# Substitutions in an antibody Fv against a DUF2171 domain-containing protein

Target, a DUF2171 domain-containing protein: MVDASQIREHATVVGSDGGHVGTVDHVGKGEIKLTKSDADAGGLHHYIPLDLVIAVEGDQVHLDRSAEEVKKEWSTSGAA

Starting Fv, numbered sequentially along each chain: VH: QVQLVQSGAEVKKPGSSVKVSCKASGYTFTDYLIHWVRQAPGQGLEWMGIIFPPTGFAYYNQRFKGRVTITADESTSTAYMELSSLRSEDTAVYYCARQLKGGRAAAYWGQGTLVTVSS VL: DIVMTQTPLSLSVTPGQPASISCRSSQSLVSYYGYMNLHWYLQKPGQSPQLLIYKVSNRFSGVPDRFSGSGSGTDFTLKISRVEAEDVGVYYCMQAFQMPLTFGQGTKLEIK

Modelled complex:
Amino acid sequence: MVDASQIREHATVVGSDGGHVGTVDHVGKGEIKLTKSDADAGGLHHYIPLDLVIAVEGDQVHLDRSAEEVKKEWSTSGAA
Amino acid sequence: QVQLVQSGAEVKKPGSSVKVSCKASGYTFTDYLIHWVRQAPGQGLEWMGIIFPPTGFAYYNQRFKGRVTITADESTSTAYMELSSLRSEDTAVYYCARQLKGGRAAAYWGQGTLVTVSS
Amino acid sequence: DIVMTQTPLSLSVTPGQPASISCRSSQSLVSYYGYMNLHWYLQKPGQSPQLLIYKVSNRFSGVPDRFSGSGSGTDFTLKISRVEAEDVGVYYCMQAFQMPLTFGQGTKLEIK
């Protein structure tokens, strides 16, 4: 699990296949909050576990499964 | 059936490089991450790095200090690990392994490739 | 790096008897969602490692039910309820919580 401070606002989040997942709004409570303005967001914030992150390279966050798999499990409700 | 078949054993001199291949079959190559792990004679397992086959993105154990390069060729379903500036302590069996979808559990292993570095 | 410490480093077991191998991590492996990426491998003589248990307690496909895993936080255990001759080899725990991934030093199991 990477240090949350390595993940910058506006970083691009991609699946293991390079597929676009979203754009980082912020990181907190063990989750990445994705912007609602992202083209794939459908106007909602989405939350993914920080645990899915395998590496951060520049402004790109790499997850350990495909973008499609992530989107099947991502949440619109953040942790409290 | 998932299969990872590695290239054959190599004998190398100090200061040279070696490139080990890992040909995958029995699954969709781009769906799973591939790890590289080595084992020096009589020693335990040491993780070297991981590759994302669709993108070519690789993440390395910093112990190798830029001497390792991991690549993938989607068209041949083959991953590669190249280790440069070889030293005698790099003598080891090198394994590729495919993980499960999540959790980074290396589930399917190649047969291993012995690399011997001697002067 | 997370250091994984196995005990014992070697054990000899009479066939049919139980065996237990301990693995301790230098820091907690518990994710925010409560799961733990702690895995167990067996390397039989002359073979590649094989996955036995993933995420603490899940047996991989084809692994006999005499193998079980347990633990939480920093302390994990692999148990073999009745050791058989085919169980000979070196057992490794591995953490996949944090990069770099790290293995324990191994536990050699022999039949006496």

All structures and binding effects here are computed predictions rather than measurements.

## Heavy-chain Arg104Met + light-chain Tyr32Thr

Heavy-chain Arg104 hydrogen-bonds to the target backbone at Asp51 and Val53, lies against Ile54 and pairs with Asp64. Light-chain Tyr32 meets target Lys29, Gly30 and Ala79. Once both are replaced, predicted affinity is lower, so the starting design remains the parent, the best so far. The candidate has no reliable binding geometry, and losing arginine's polar network may contribute.

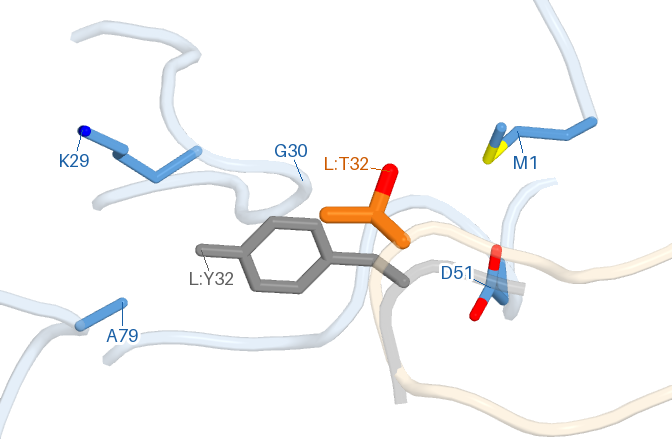
Light-chain Tyr32Thr overlaid on the parent near target Lys29 and Gly30, with the old side chain gray, the new orange and target residues blue. In every panel, a dashed line is a polar contact in that particular model; a bond that most other predictions lack is treated as absent in the text.

## Heavy-chain Ile50Val

Heavy-chain Ile50 only grazes target Ile54. Valine is predicted to underperform the parent and is dropped. Its complex is uncertain, and so marginal a contact hardly explains the loss.

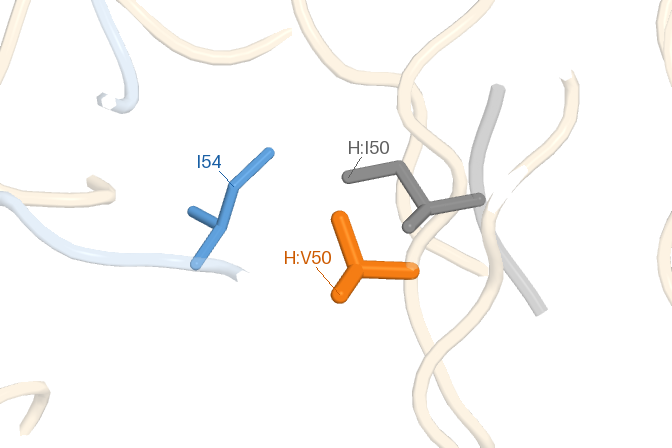
Heavy-chain Ile50Val beside target Ile54.

## Heavy-chain Asp31Gly + light-chain Lys55Glu

Neither original residue contacts the target steadily. The pair is modelled as favorable, and both enter the parent. Heavy-chain Gly31 brushes target Ser16 and Asp17, while light-chain Glu55 makes no lasting contact. Elsewhere, heavy-chain Leu33 replaces Phe52 against target Ser16, and light-chain Tyr33 gains a backbone hydrogen bond to target Asp51. Removing a carboxylate near target Asp17 may ease repulsion, but neither substitution is tested alone.

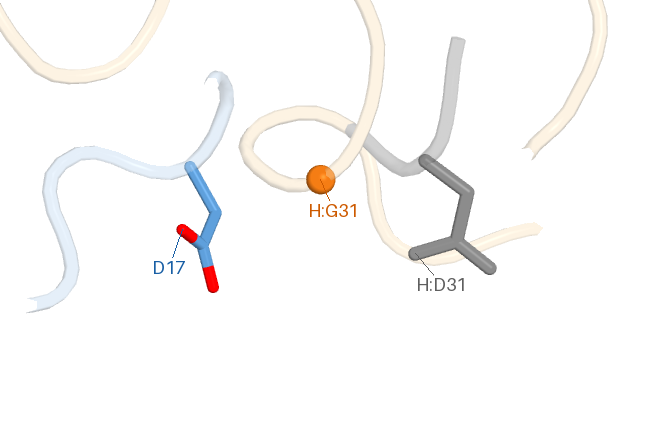
Heavy-chain Asp31Gly beside target Asp17.

## Heavy-chain Leu33Tyr + Gly103His

Heavy-chain Leu33 rests on target Ser16, and heavy-chain Gly103 skims target Asp64 and Arg65. With both substitutions, predicted affinity is far lower, and the parent stays. No dependable complex emerges; either larger side chain could crowd the interface.

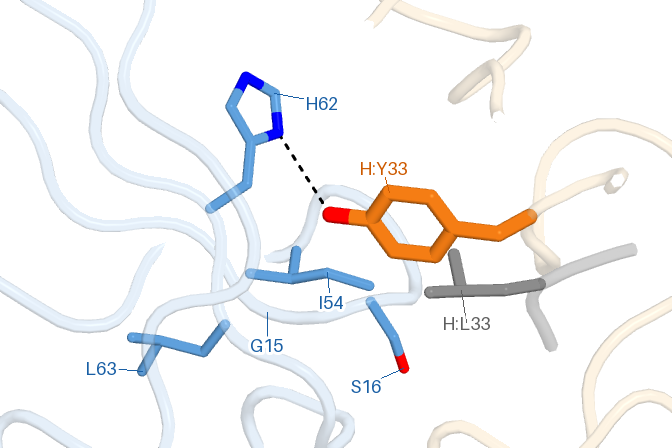
Heavy-chain Leu33Tyr among target Ser16, Ile54 and His62.

## Heavy-chain Leu100Glu

Heavy-chain Leu100 has no steady target partner. The candidate roughly matches the parent in predicted binding and is not kept. Glutamate finds no partner either, which probably explains the tolerance despite some shifting contacts elsewhere.

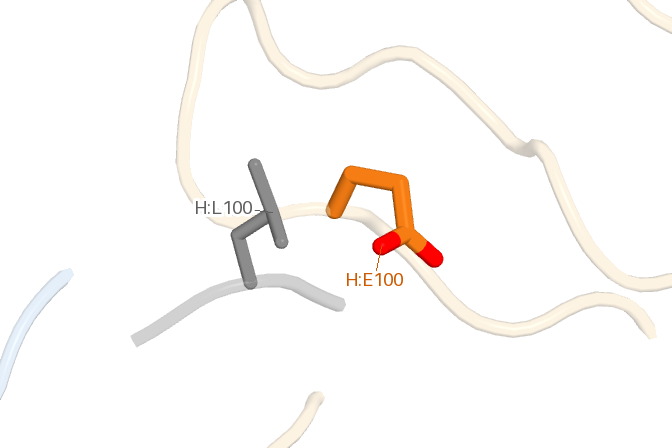
Heavy-chain Leu100Glu, with no target residue close enough to draw.

## Heavy-chain Phe52Tyr + Arg104His

Heavy-chain Phe52 lies against target Ile54 and His62, while heavy-chain Arg104 supplies its hydrogen bonds and salt bridge. The pair is computed as strongly unfavorable and is discarded. The binding mode is unresolved, but histidine, shorter and mostly neutral, seems unlikely to reproduce arginine's bonds.

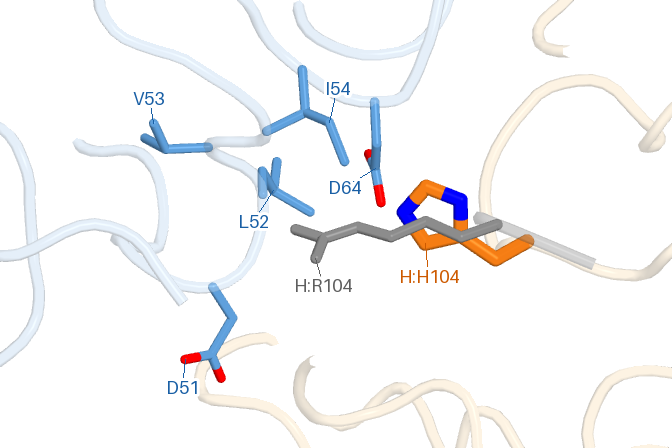
Heavy-chain Arg104His near target Asp51, Val53 and Asp64.

## Heavy-chain Phe57Leu + Tyr59His

Heavy-chain Phe57 covers target Ala55, Glu57 and His62; heavy-chain Tyr59 just reaches that alanine. Once both are replaced, expected affinity falls sharply, and the parent stands. Lost aromatic surface is a plausible cause, though the candidate cannot be placed reliably.

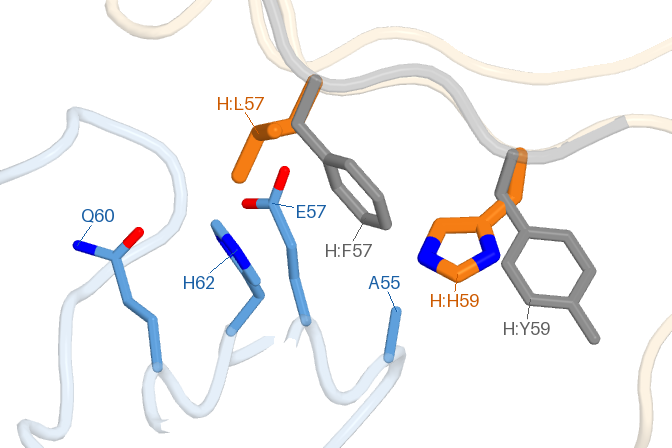
Heavy-chain Phe57Leu + Tyr59His overlaid on the parent near target Ala55, Glu57 and His62.

## Heavy-chain Phe57Met + light-chain Ser31Arg

Heavy-chain Phe57 covers the same patch, and light-chain Ser31 hydrogen-bonds to target Asp51. This set is predicted to trail the parent badly and is dropped. Its geometry is uncertain: methionine may replace a flat ring poorly, or arginine may overfill serine's site.

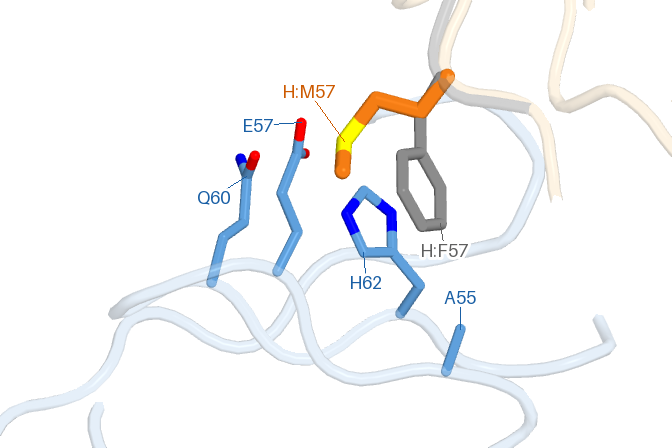
Heavy-chain Phe57Met overlaid on the parent near target Ala55 and His62.

## Heavy-chain Phe57Met + Arg104His

The original residues engage the target's Ala55 patch and Asp64, respectively. Their joint replacement is modelled as highly unfavorable and is not retained. No trustworthy arrangement results. Both ring packing and charge pairing may suffer, in unknown proportions.

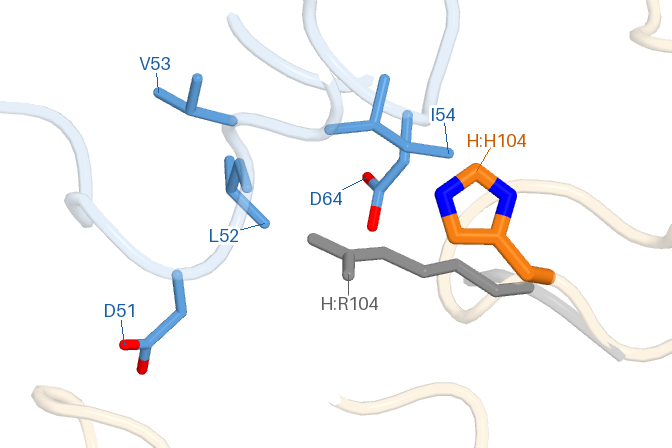
Heavy-chain Arg104His overlaid on the parent near target Asp51, Val53 and Asp64.

## Heavy-chain Tyr32His + light-chain Tyr35Leu

Heavy-chain Tyr32 lacks a steady contact, whereas light-chain Tyr35 leans on target Asp51. With both replaced, predicted affinity is essentially unchanged, and the parent stays. Histidine remains unengaged and leucine only brushes the aspartate, suggesting that neither tyrosine is essential.

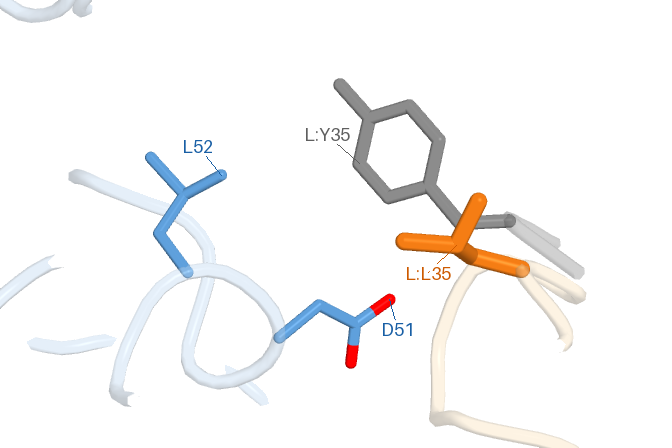
Light-chain Tyr35Leu beside target Asp51 and Leu52.

## Light-chain Ser31Thr + Tyr32Leu

Light-chain Ser31 and the backbone of light-chain Tyr32 hydrogen-bond to target Asp51; the tyrosine also touches target Met1 and Gly30. The set about equals the parent in predicted binding and is not adopted. Both bonds and the Gly30 contact survive, probably because threonine keeps a hydroxyl and a backbone bond needs no ring.

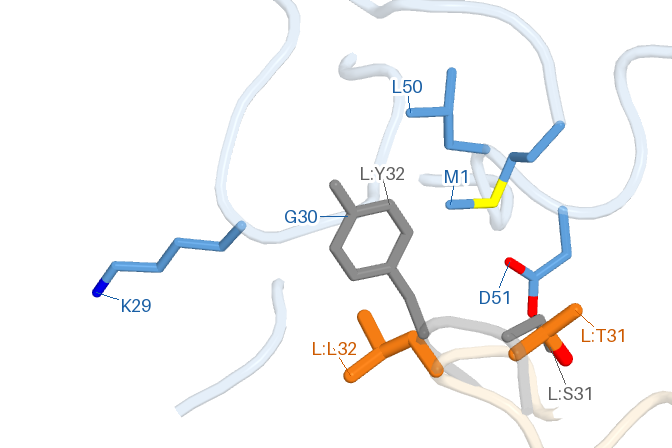
Light-chain Ser31Thr + Tyr32Leu near target Met1, Gly30 and Asp51.

## Heavy-chain Leu33Asn + light-chain Tyr32Lys

Heavy-chain Leu33 contacts target Ser16; light-chain Tyr32 contacts target Met1, Gly30 and Asp51. The pair is computed as very unfavorable and is discarded. No clear binding mode appears, but both sites may prefer nonpolar surface to an amide or a charge.

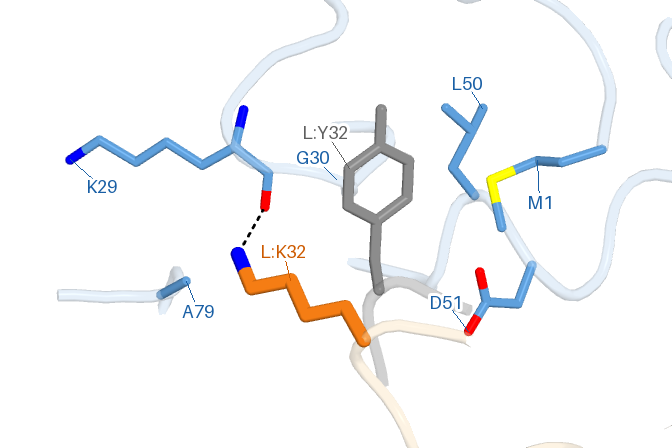
Light-chain Tyr32Lys near target Met1, Gly30 and Asp51.

## Light-chain Leu101Phe

Light-chain Leu101 makes no lasting target contact. Once phenylalanine is in the sequence, predicted affinity is much higher, and this candidate becomes the parent. The ring reaches target Ile54, and heavy-chain Gly102 gains a backbone hydrogen bond to target Arg65. The gain may reflect added hydrophobic packing, a better seating of the neighboring loops, or both.

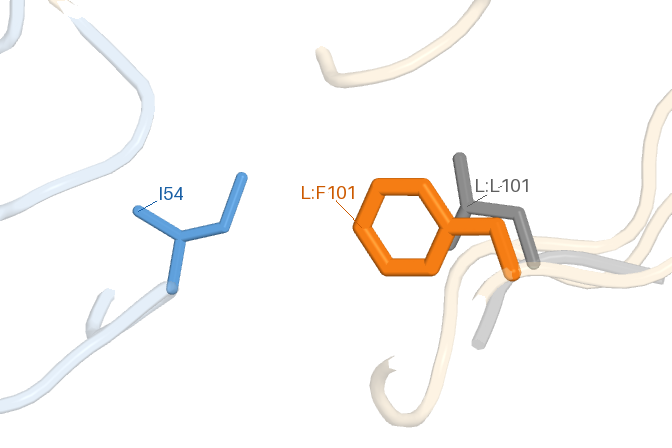
Light-chain Leu101Phe beside target Ile54.

## Heavy-chain Pro54Ala + light-chain Tyr35Val

Heavy-chain Pro54 touches the target loop at Asp17 and Gly18, and light-chain Tyr35 touches target Asp51. The set is predicted to outperform the parent and is carried forward. Alanine keeps only the Asp17 contact, and valine has no steady partner. These contacts do not explain the gain.

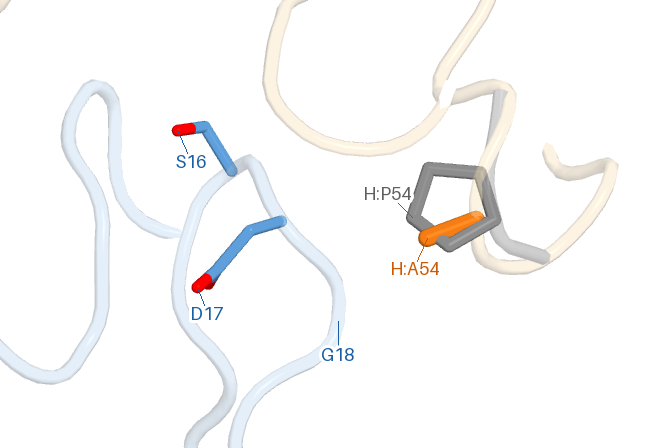
Heavy-chain Pro54Ala beside target Ser16, Asp17 and Gly18.

## Light-chain Tyr33Lys

Light-chain Tyr33 hydrogen-bonds to target Glu31, rests against Pro49 and Asp51, and makes a backbone bond to the latter. Lysine is modelled as roughly neutral, so tyrosine stays. Lysine retains the packing and backbone bond and forms a salt bridge with target Glu31, apparently an even exchange.

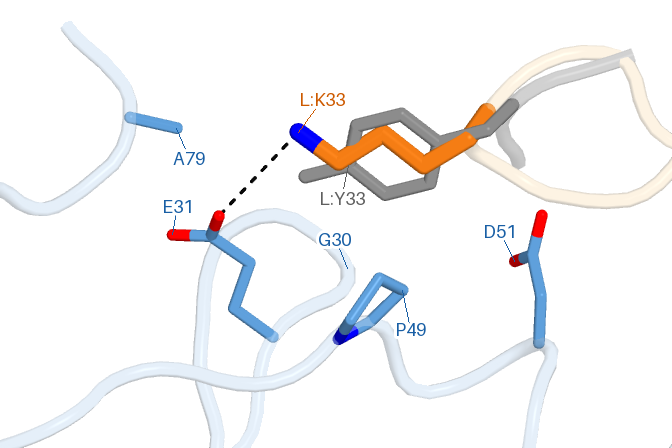
Light-chain Tyr33Lys near target Glu31, Pro49 and Asp51.

## Light-chain Tyr32Asp + Asn37Asp

Light-chain Tyr32 now contacts target Met1, Lys29, Gly30, Leu50 and Asp51; light-chain Asn37 has no steady partner. With both aspartates, expected affinity is lower, and the parent stands. Light-chain Asp32 merely grazes target Gly30 and Asp51, and the other aspartate remains unengaged. Lost packing and repulsion from the acidic surface are plausible causes.

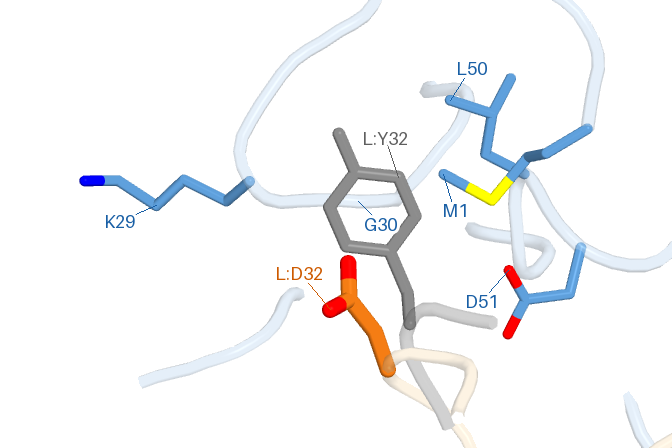
Light-chain Tyr32Asp near target Gly30, Leu50 and Asp51.

## Heavy-chain Gly102His

Heavy-chain Gly102 bonds through its backbone to target Arg65. Histidine is predicted to underperform the parent and is dropped. It lies against target Glu69, which gains a salt bridge to heavy-chain Lys101, but the Arg65 bond disappears, as does heavy-chain Gln99's bond to the target Asp64 backbone. Glycine probably permits a loop shape worth more than the new contacts.

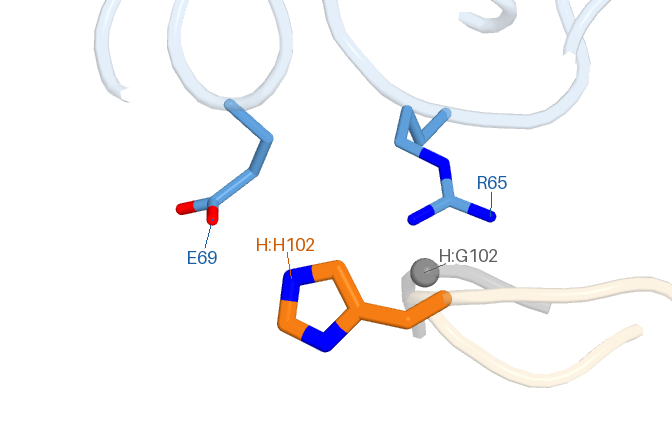
Heavy-chain Gly102His near target Arg65 and Glu69.

## Heavy-chain Leu33Ile + light-chain Phe101Ser

Heavy-chain Leu33 meets target Ser16, and light-chain Phe101 meets target Ile54. The pair is computed as about neutral and is not adopted. Isoleucine keeps the Ser16 contact, joined by heavy-chain Phe52, while serine loses Ile54. Heavy-chain repacking may compensate, so the ring does not appear indispensable.

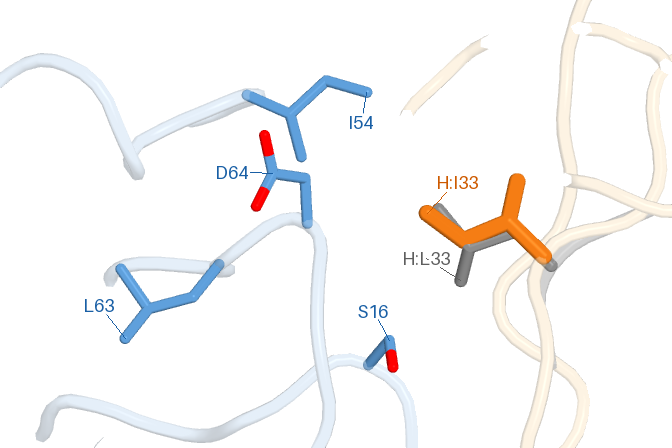
Heavy-chain Leu33Ile among target Ser16, Ile54, Leu63 and Asp64.

## The resulting design

The best candidate carries heavy-chain Asp31Gly + Pro54Ala and light-chain Tyr35Val + Lys55Glu + Leu101Phe. Its interface is modelled with confidence, and its predicted binding far exceeds that of the starting Fv.

Final sequence: VH: QVQLVQSGAEVKKPGSSVKVSCKASGYTFTGYLIHWVRQAPGQGLEWMGIIFPATGFAYYNQRFKGRVTITADESTSTAYMELSSLRSEDTAVYYCARQLKGGRAAAYWGQGTLVTVSS VL: DIVMTQTPLSLSVTPGQPASISCRSSQSLVSYYGVMNLHWYLQKPGQSPQLLIYEVSNRFSGVPDRFSGSGSGTDFTLKISRVEAEDVGVYYCMQAFQMPFTFGQGTKLEIK

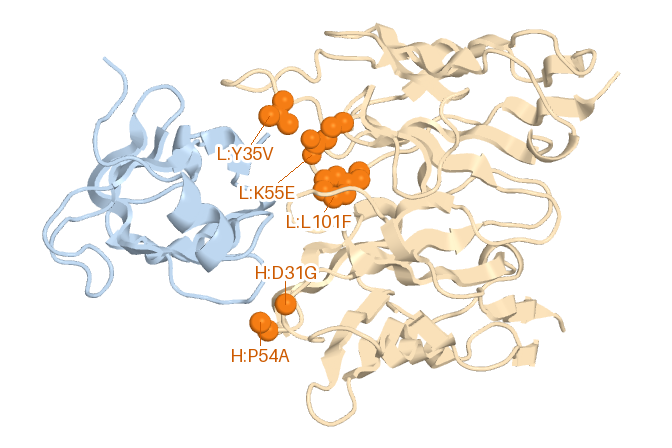
The final complex, with the target pale blue, the binder pale orange and side chains that differ from the start as orange spheres.

## What this target wants from a binder

The predictions favor nonpolar side chains around target Ile54, Ala55 and His62: phenylalanine at heavy-chain 52 and 57, with light-chain Met99 and Phe101. Phe101 gives the only gain traced to one substitution, although serine is tolerated there alongside heavy-chain Ile33. Leucine or isoleucine suits heavy-chain 33, against target Ser16.

They also favor heavy-chain Arg104, which links the target backbone and Asp64, and heavy-chain Gly102 beside target Arg65. Near target Asp51, the favored light chains have a small hydroxyl residue at 31, tyrosine or leucine at 32, and tyrosine or lysine at 33 to meet target Glu31. Light-chain 35 needs no ring, and small residues suit heavy-chain 31 and 54 near target Asp17.

The predictions discourage replacing heavy-chain Arg104 or Phe57, shortening heavy-chain Ile50, enlarging heavy-chain Gly102 or Gly103, placing tyrosine or asparagine at heavy-chain 33, and putting a charge at light-chain 32. Apart from Ile50 and Gly102, these cautions rest on paired substitutions, so each position's share remains an inference.